# Minibinder substitutions against a Nitrosomonas response regulator

The target is the DNA-binding response regulator in a two-component regulatory system with CusS, from Nitrosomonas.

Target sequence: MNILIIEDNQDIASSIYDYLKTFGYTIDAARDGTTGLRLAVTNNYDAIILDLSLPDMDGVDLCRTLRQEAQKVMPVLMLTVRNSLENKLEGFNAGADDYLTKPFALQELAARVKALTKPL

Starting binder: MSEELAKRLFELILAGDAEGFLEVYDEFSKENDPEINRRFFRFARNQSSLSKEDKKELREFYEEYMRSKQ

Computed backbone of the complex, before any changes:
Amino acid sequence: MNILIIEDNQDIASSIYDYLKTFGYTIDAARDGTTGLRLAVTNNYDAIILDLSLPDMDGVDLCRTLRQEAQKVMPVLMLTVRNSLENKLEGFNAGADDYLTKPFALQELAARVKALTKPL
Amino acid sequence: MSEELAKRLFELILAGDAEGFLEVYDEFSKENDPEINRRFFRFARNQSSLSKEDKKELREFYEEYMRSKQ
Repeated sequence: MNILIIEDNQDIASSIYDYLKTFGYTIDAARDGTTGLRLAVTNNYDAIILDLSLPDMDGVDLCRTLRQEAQKVMPVLMLTVRNSLENKLEGFNAGADDYLTKPFALQELAARVKALTKPL
Repeated sequence: MSEELAKRLFELILAGDAEGFLEVYDEFSKENDPEINRRFFRFARNQSSLSKEDKKELREFYEEYMRSKQ
């Protein structure tokens, strides 16, 4: 199972990486939207963990581009700060498959990733 | 209760009410199995394109979930 983490905060990215690695995932990480989008377009990940607050672009726009322009369908779990319904609806309409608000428990993140990577 | 929230999710998906779904989903998802949560979310995302077969699958899933809570 190949997971892509798109997150500019190194402490958060490292925590997710270290925790998910214990489940046997192969993990790539990107620190900005440009790198993350390139990796997501050129590879076949089983899920993407996408922080919406990226230094170079809005994570919602990244997801929309992935769905509409690159036509990628792999699951996307959005990480978002405490939030309005408006922000959640934007992610939903852009093609997110789930979301998780910050701060989050790593156990909950892993459980949602496991659910997203299961065959339907 | 989880059963009450599940009924609301089911009705909101059938109504095509994405905003209502997301409001209820927050509370439901924290107290339920992530696999159940994913199935509800997937139906909700496809609500504008739910075929007759998709609606049958949604109802079967909902009824199975409700039976498991008795």

All structures and outcomes here are computed predictions, untested by experiment.

## Pro34 to Ala and Arg45 to Lys

With Pro34 to Ala and Arg45 to Lys, both in binder helix 3, the predicted interaction is reinforced. This mutant replaces the starting design as the reference, the best design so far, on which the next mutant is built. Ala34 rests against target Ala111, as proline does. Lys45 keeps arginine's salt bridge to target Asp97 and its hydrogen bonds to the backbone of Gly95 and Ala96. The unchanged contacts do not explain the gain.

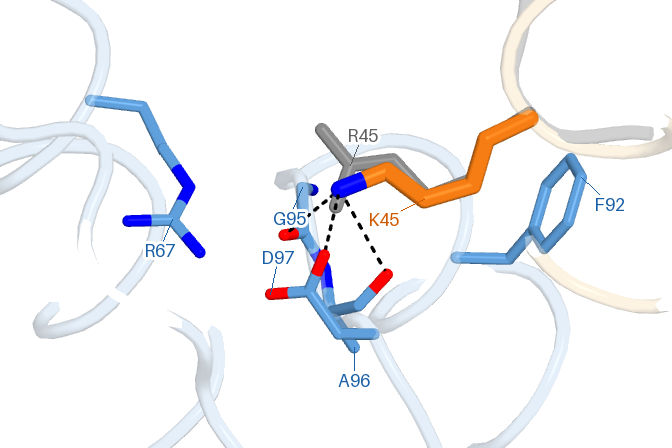
Arg45 to Lys beside target Arg67, Phe92, Gly95, Ala96 and Asp97, with the old side chain gray, the new one orange and target residues blue. These views use one predicted model apiece and draw its polar contacts as dashes; the description keeps to bonds found in a majority of the models.

## Ala18 to Val and Leu22 to Tyr

Ala18 to Val and Leu22 to Tyr push predicted binding sharply downward. In the reference, both helix 2 residues touch target Phe92, and Leu22 also fits against Lys88, Leu89 and Tyr99. The mutant cannot be placed reliably on the target, possibly because larger side chains crowd this mostly hydrophobic patch.

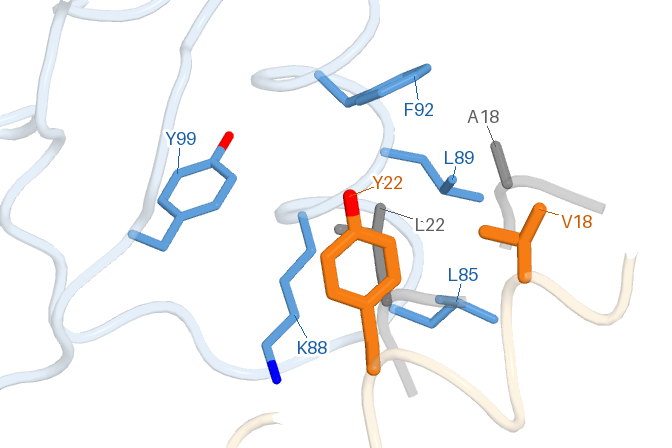
Ala18 to Val and Leu22 to Tyr near target Leu85, Lys88, Leu89, Phe92 and Tyr99.

## Ala34 to Met and Phe41 to Ile

For Ala34 to Met with Phe41 to Ile, the direction of predicted binding is steeply down. The reference's Phe41 lies against target Phe92 and Asp97 through Tyr99, while the mutant has no dependable binding mode. Branched isoleucine may cover this surface poorly, or methionine may be too large beside target Ala111.

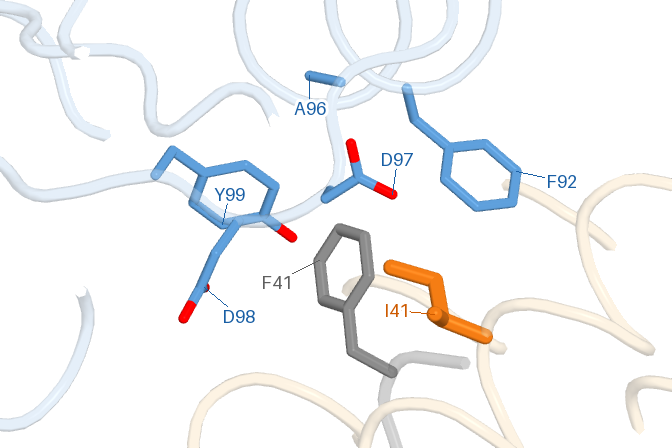
Phe41 to Ile near target Phe92, Ala96, Asp97, Asp98 and Tyr99.

## Lys30 to Glu and Lys45 to Leu

The affinity of the Lys30 to Glu, Lys45 to Leu mutant is estimated to be close to that of the reference, which is retained. Lys30 only grazes target Thr101, Glu108 and Arg112, whereas Lys45 pairs with target Asp97. Neither replacement makes a lasting contact, and the binder sits differently. The new arrangement may offset the lost salt bridge.

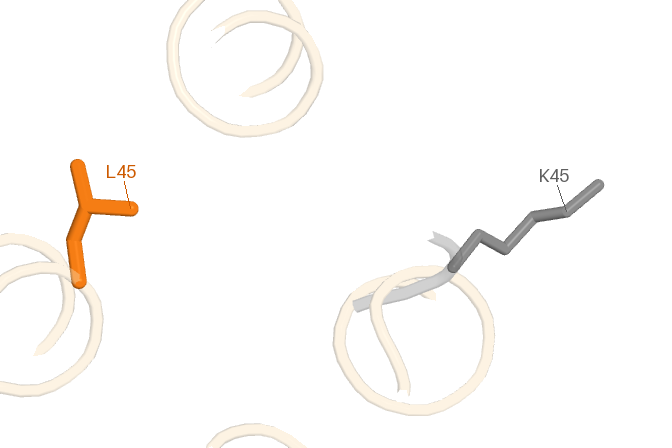
Lys45 to Leu, with the old binder overlaid on the new pose and no target residue near enough to draw.

## Tyr25 to Phe and Ser29 to Ala

Predicted affinity goes down with Tyr25 to Phe and Ser29 to Ala. Each substitution removes a hydroxyl from helix 2, and with it a hydrogen bond: Tyr25 to target Asp98, and Ser29 to target Arg112. Neither new residue stays in touch with the target, and binder Leu22, Ala34 and Phe41 also lose contacts. At least one hydroxyl probably helps seat the binder.

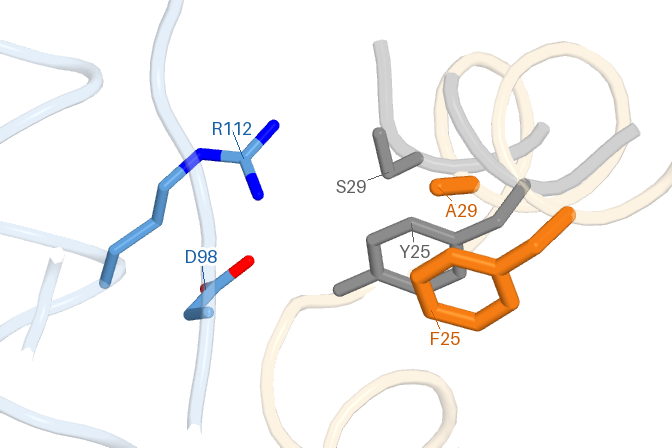
Tyr25 to Phe and Ser29 to Ala beside target Asp98 and Arg112.

## Lys45 to Glu

Lys45 to Glu on the binder leaves modelled binding below the reference. The salt bridge to target Asp97 and the nearby backbone hydrogen bonds disappear, and the binder shifts to another position where Glu45 has no stable partner. Repulsion from Asp97 plausibly disfavors the original placement.

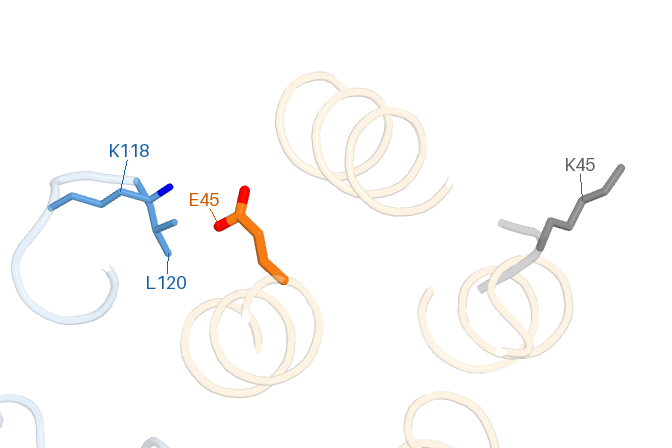
Lys45 to Glu near target Lys118 and Leu120, with the old binder overlaid on the new pose.

## Leu22 to Tyr

With Leu22 to Tyr alone, the predicted interaction is severely undermined. The model again finds no trustworthy placement, so this substitution suffices for a large loss without Val18. The space among target Lys88, Leu89, Phe92 and Tyr99 appears to suit leucine better than a long, rigid ring with a polar tip.

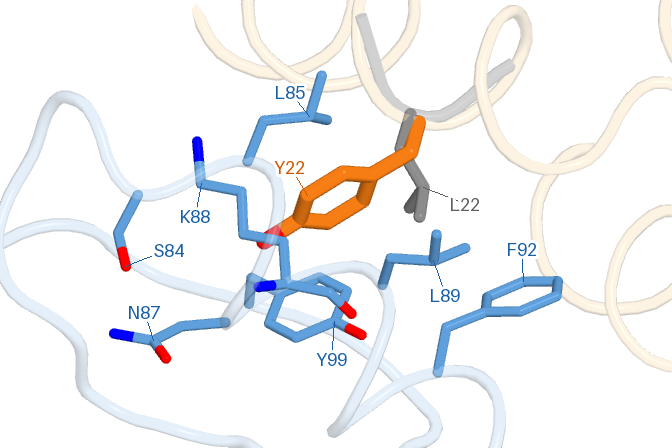
Leu22 to Tyr, overlaid on the earlier design's pose, near target Leu85, Lys88, Leu89, Phe92 and Tyr99.

## Ala34 to Val and Phe41 to Met

Ala34 to Val and Phe41 to Met move predicted binding downward. The reference's contacts with target Ala111 and the surface around Phe92 give way to an uncertain pose. Flexible methionine may be a poor stand-in for a flat ring, but the added bulk at position 34 could equally be responsible.

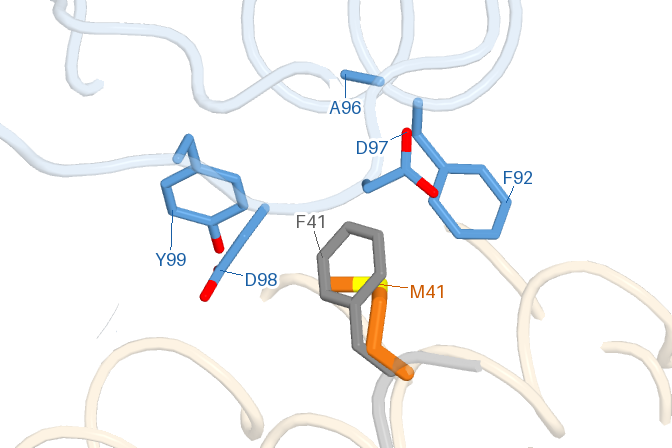
Phe41 to Met near target Phe92, Ala96, Asp97, Asp98 and Tyr99.

## Asp26 to Glu

For Asp26 to Glu, predicted binding moves in neither direction, and the reference stands. Both acids form a salt bridge from helix 2 to target Lys88, which likely explains the tolerance. Binder Leu22 loses contact with target Tyr99 at no evident cost.

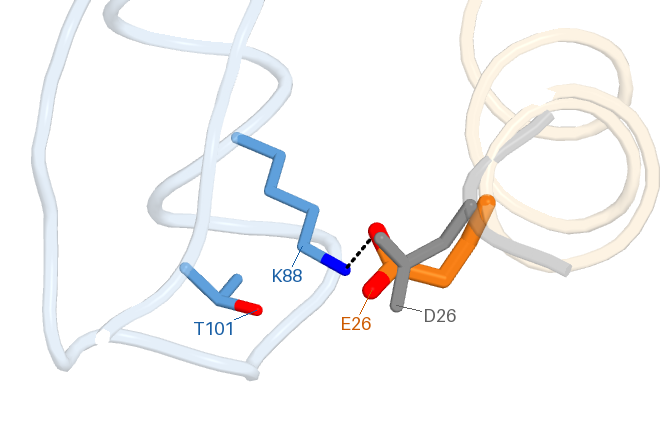
Asp26 to Glu beside target Lys88 and Thr101.

## Leu12 to Ala

The affinity of the Leu12 to Ala mutant is estimated to be higher than that of the reference, which it replaces. Neither side chain at this helix 1 position touches the target consistently, so contacts do not explain the gain. An indirect effect on how the binder's helices fit together is possible.

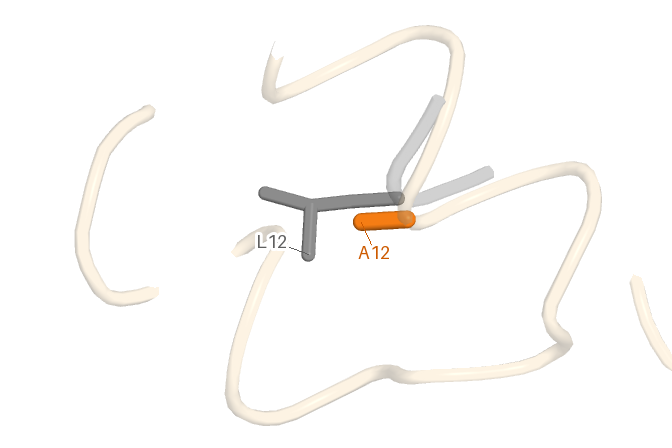
Leu12 to Ala, with no target residue near enough to draw.

## Asp26 to Glu and Phe41 to Trp

Predicted affinity goes up with Asp26 to Glu and Phe41 to Trp, and both are carried forward. Trp41 covers the same target residues as phenylalanine and adds hydrogen bonds to the backbone of Ala96 and Asp97, which its indole NH makes possible. Glu26 keeps the salt bridge to target Lys88 and gains a hydrogen bond to Thr101. Since Glu26 alone is neutral in an earlier reference, tryptophan is the likelier contributor, although the two may cooperate.

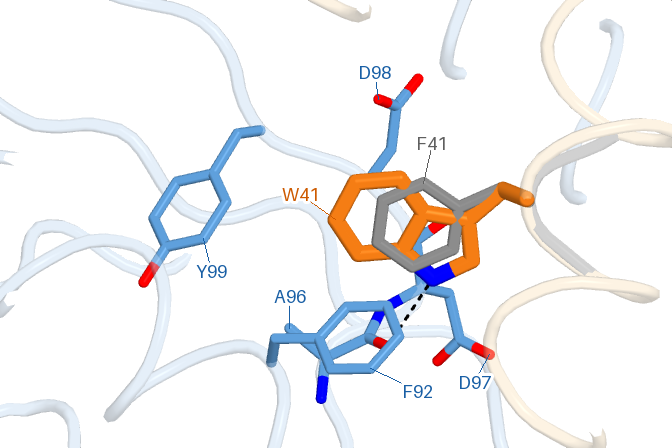
Phe41 to Trp beside target Phe92, Ala96, Asp97, Asp98 and Tyr99.

## Ser29 to Glu and Lys45 to Arg

Ser29 to Glu and Lys45 to Arg put modelled binding far below the reference. Glu29 exchanges serine's hydrogen bond to target Arg112 for a salt bridge, but brings negative charge close to target Asp98, and binder Tyr25 loses its hold on that aspartate. Arg45 still pairs with target Asp97. Repulsion at Asp98 is a plausible cause, though arginine may share in the loss.

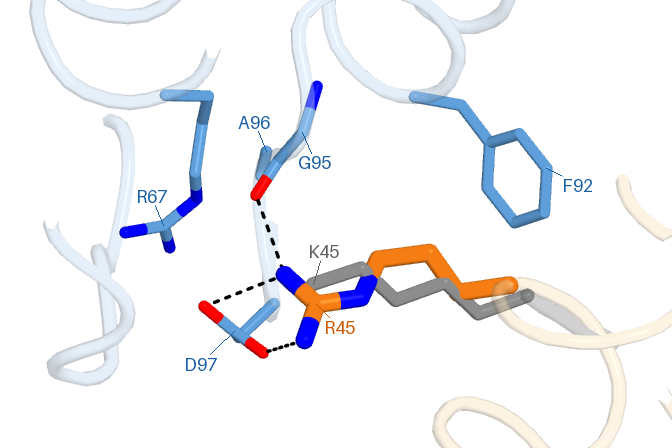
Lys45 to Arg beside target Arg67, Phe92, Gly95, Ala96 and Asp97.

## Glu19 to Asp and Glu26 to Lys

With Glu19 to Asp and Glu26 to Lys, the predicted interaction is strongly undermined. In the reference, Glu19 leans on target Leu85 and Leu89, and Glu26 binds Lys88 and Thr101. The mutant has no reliable pose. Lys26 would face a like charge in target Lys88, and the shorter Asp19 may also reach the leucines less well.

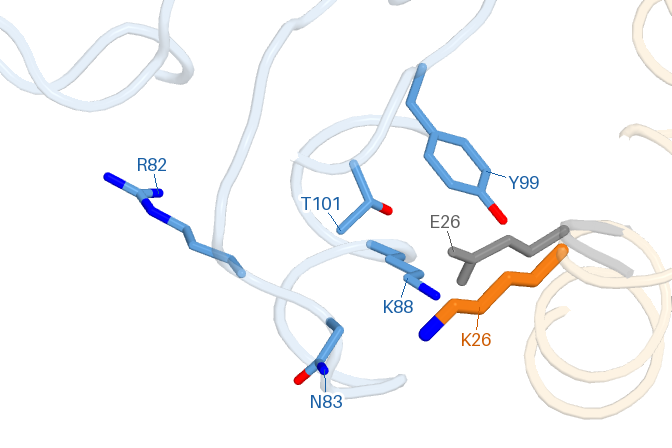
Glu26 to Lys near target Arg82, Asn83, Lys88, Tyr99 and Thr101.

## Trp41 to Tyr and Lys45 to Arg

Trp41 to Tyr and Lys45 to Arg push predicted binding downward. Tyr41 retains most of tryptophan's packing but not its hydrogen bonds to the backbone of target Ala96 and Asp97, and binder Glu26 lets go of target Thr101. Arg45 keeps its salt bridge and adds a hydrogen bond to target Ala96. The loss fits a useful role for the indole, without clearing arginine.

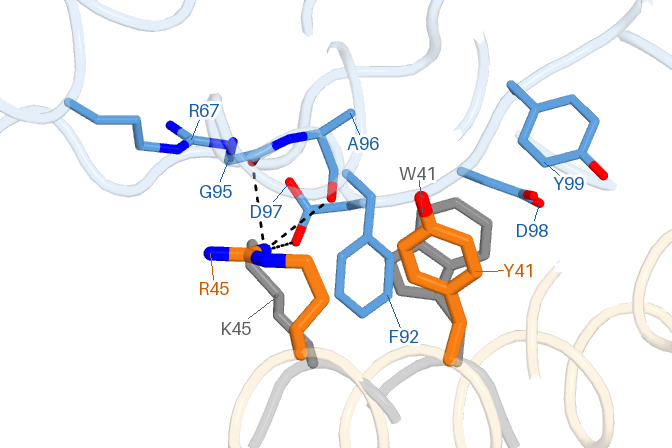
Trp41 to Tyr and Lys45 to Arg near target Arg67, Phe92 and Gly95 through Tyr99.

## Ala34 to Leu and Glu35 to Ile

For Ala34 to Leu with Glu35 to Ile, the direction of predicted binding is sharply down. Leu34 reaches target Arg112 as well as Ala111, and Ile35 touches target Ala115 but cannot keep the salt bridge to Lys118. In helix 2, Tyr25 separates from target Asp98 and Leu22 from target Lys88. The extra bulk may displace the binder, compounding the lost charge pair.

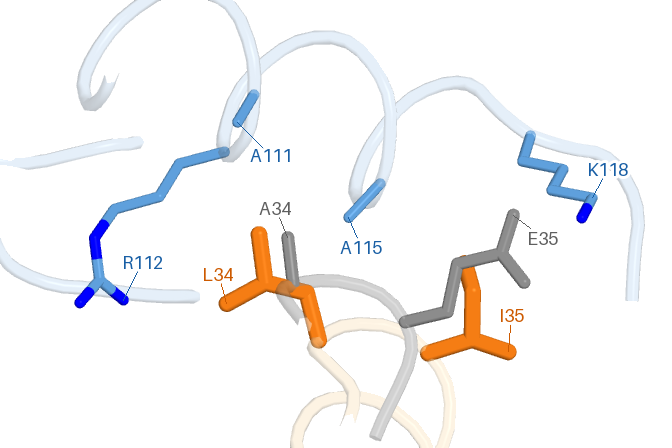
Ala34 to Leu and Glu35 to Ile beside target Ala111, Arg112, Ala115 and Lys118.

## Glu35 to Asp and Arg42 to His

The affinity of the Glu35 to Asp, Arg42 to His mutant is estimated to exceed that of the reference, and it becomes the new reference. Asp35 preserves the salt bridge to target Lys118, and His42 lies against target Leu120, as arginine does. These equivalent contacts neither explain the gain nor assign it to one substitution.

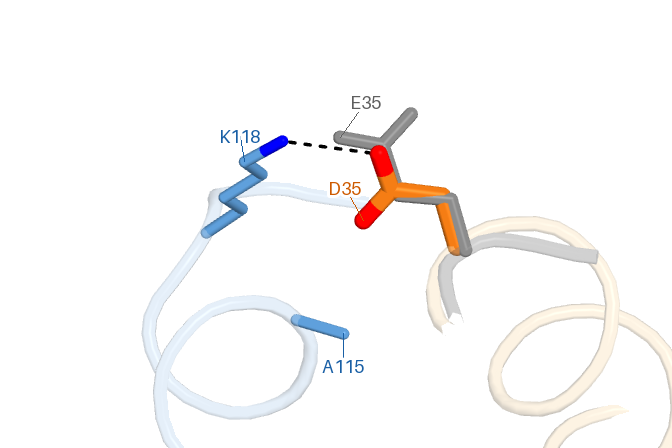
Glu35 to Asp beside target Ala115 and Lys118.

## Glu19 to Ile and Ala34 to Val

Predicted affinity drops steeply with Glu19 to Ile and Ala34 to Val. Ile19 keeps the contact with target Leu89, and Val34 touches target Ala115 in addition to Ala111. However, binder Tyr25 no longer packs against target Asp98, and Glu26 loses its bond to target Thr101. Every mutant that enlarges Ala34 fares worse, suggesting limited room, but each carries a second substitution.

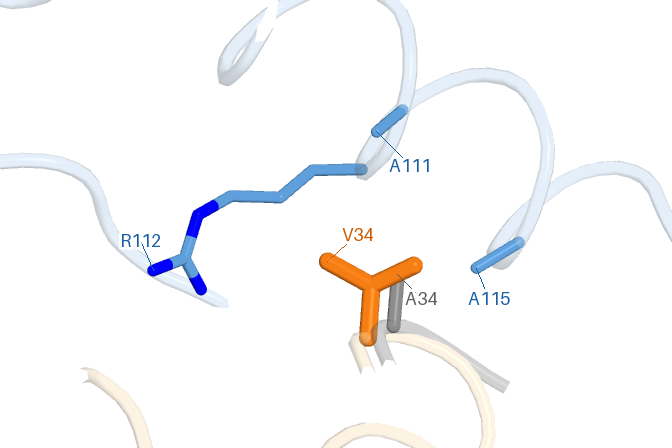
Ala34 to Val beside target Ala111, Arg112 and Ala115.

## Final design

The best design overall carries Leu12 to Ala, Asp26 to Glu, Pro34 to Ala, Glu35 to Asp, Phe41 to Trp, Arg42 to His and Arg45 to Lys. It is predicted to bind far better than the starting design, with a confidently modelled interface.

Final binder: MSEELAKRLFEAILAGDAEGFLEVYEEFSKENDADINRRFWHFAKNQSSLSKEDKKELREFYEEYMRSKQ

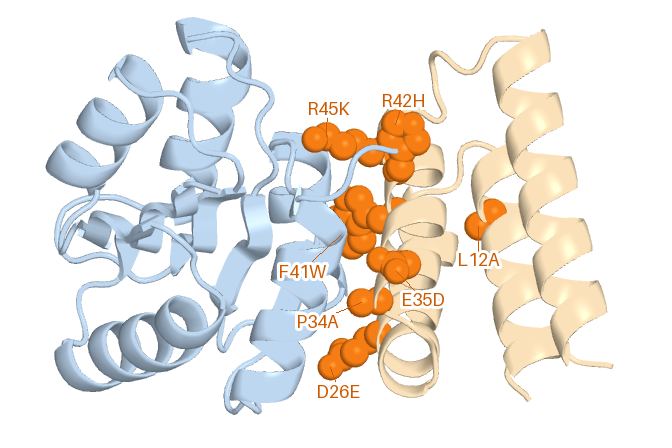
The final complex, with the target pale blue, the binder pale orange and side chains that differ from the start as orange spheres.

## What the predictions favor

Binder helices 2 and 3 carry the interface, enclosing target Phe92 with Ala18, Phe21, Leu22, Trp41 and Ala44. The predictions favor leucine over tyrosine at 22, and at 41 a tryptophan that both covers the surface and hydrogen bonds to the target backbone.

Around this core, they favor acids at binder positions 26 and 35, facing target Lys88 and Lys118, and hydroxyls on Tyr25 and Ser29, facing target Asp98 and Arg112. Lys45 suits target Asp97, although a differently seated mutant does about as well without it. Binder Arg38, never varied, bonds to the backbone of target Ala115, Leu116 and Lys118.

The clearest substitutions to avoid are Leu22 to Tyr and Lys45 to Glu. Paired substitutions also caution against bulk at 34, an acid at 29, a base at 26 and aliphatic side chains at 41. Added contacts appear not to help when they come with the loss of Tyr25's packing against target Asp98.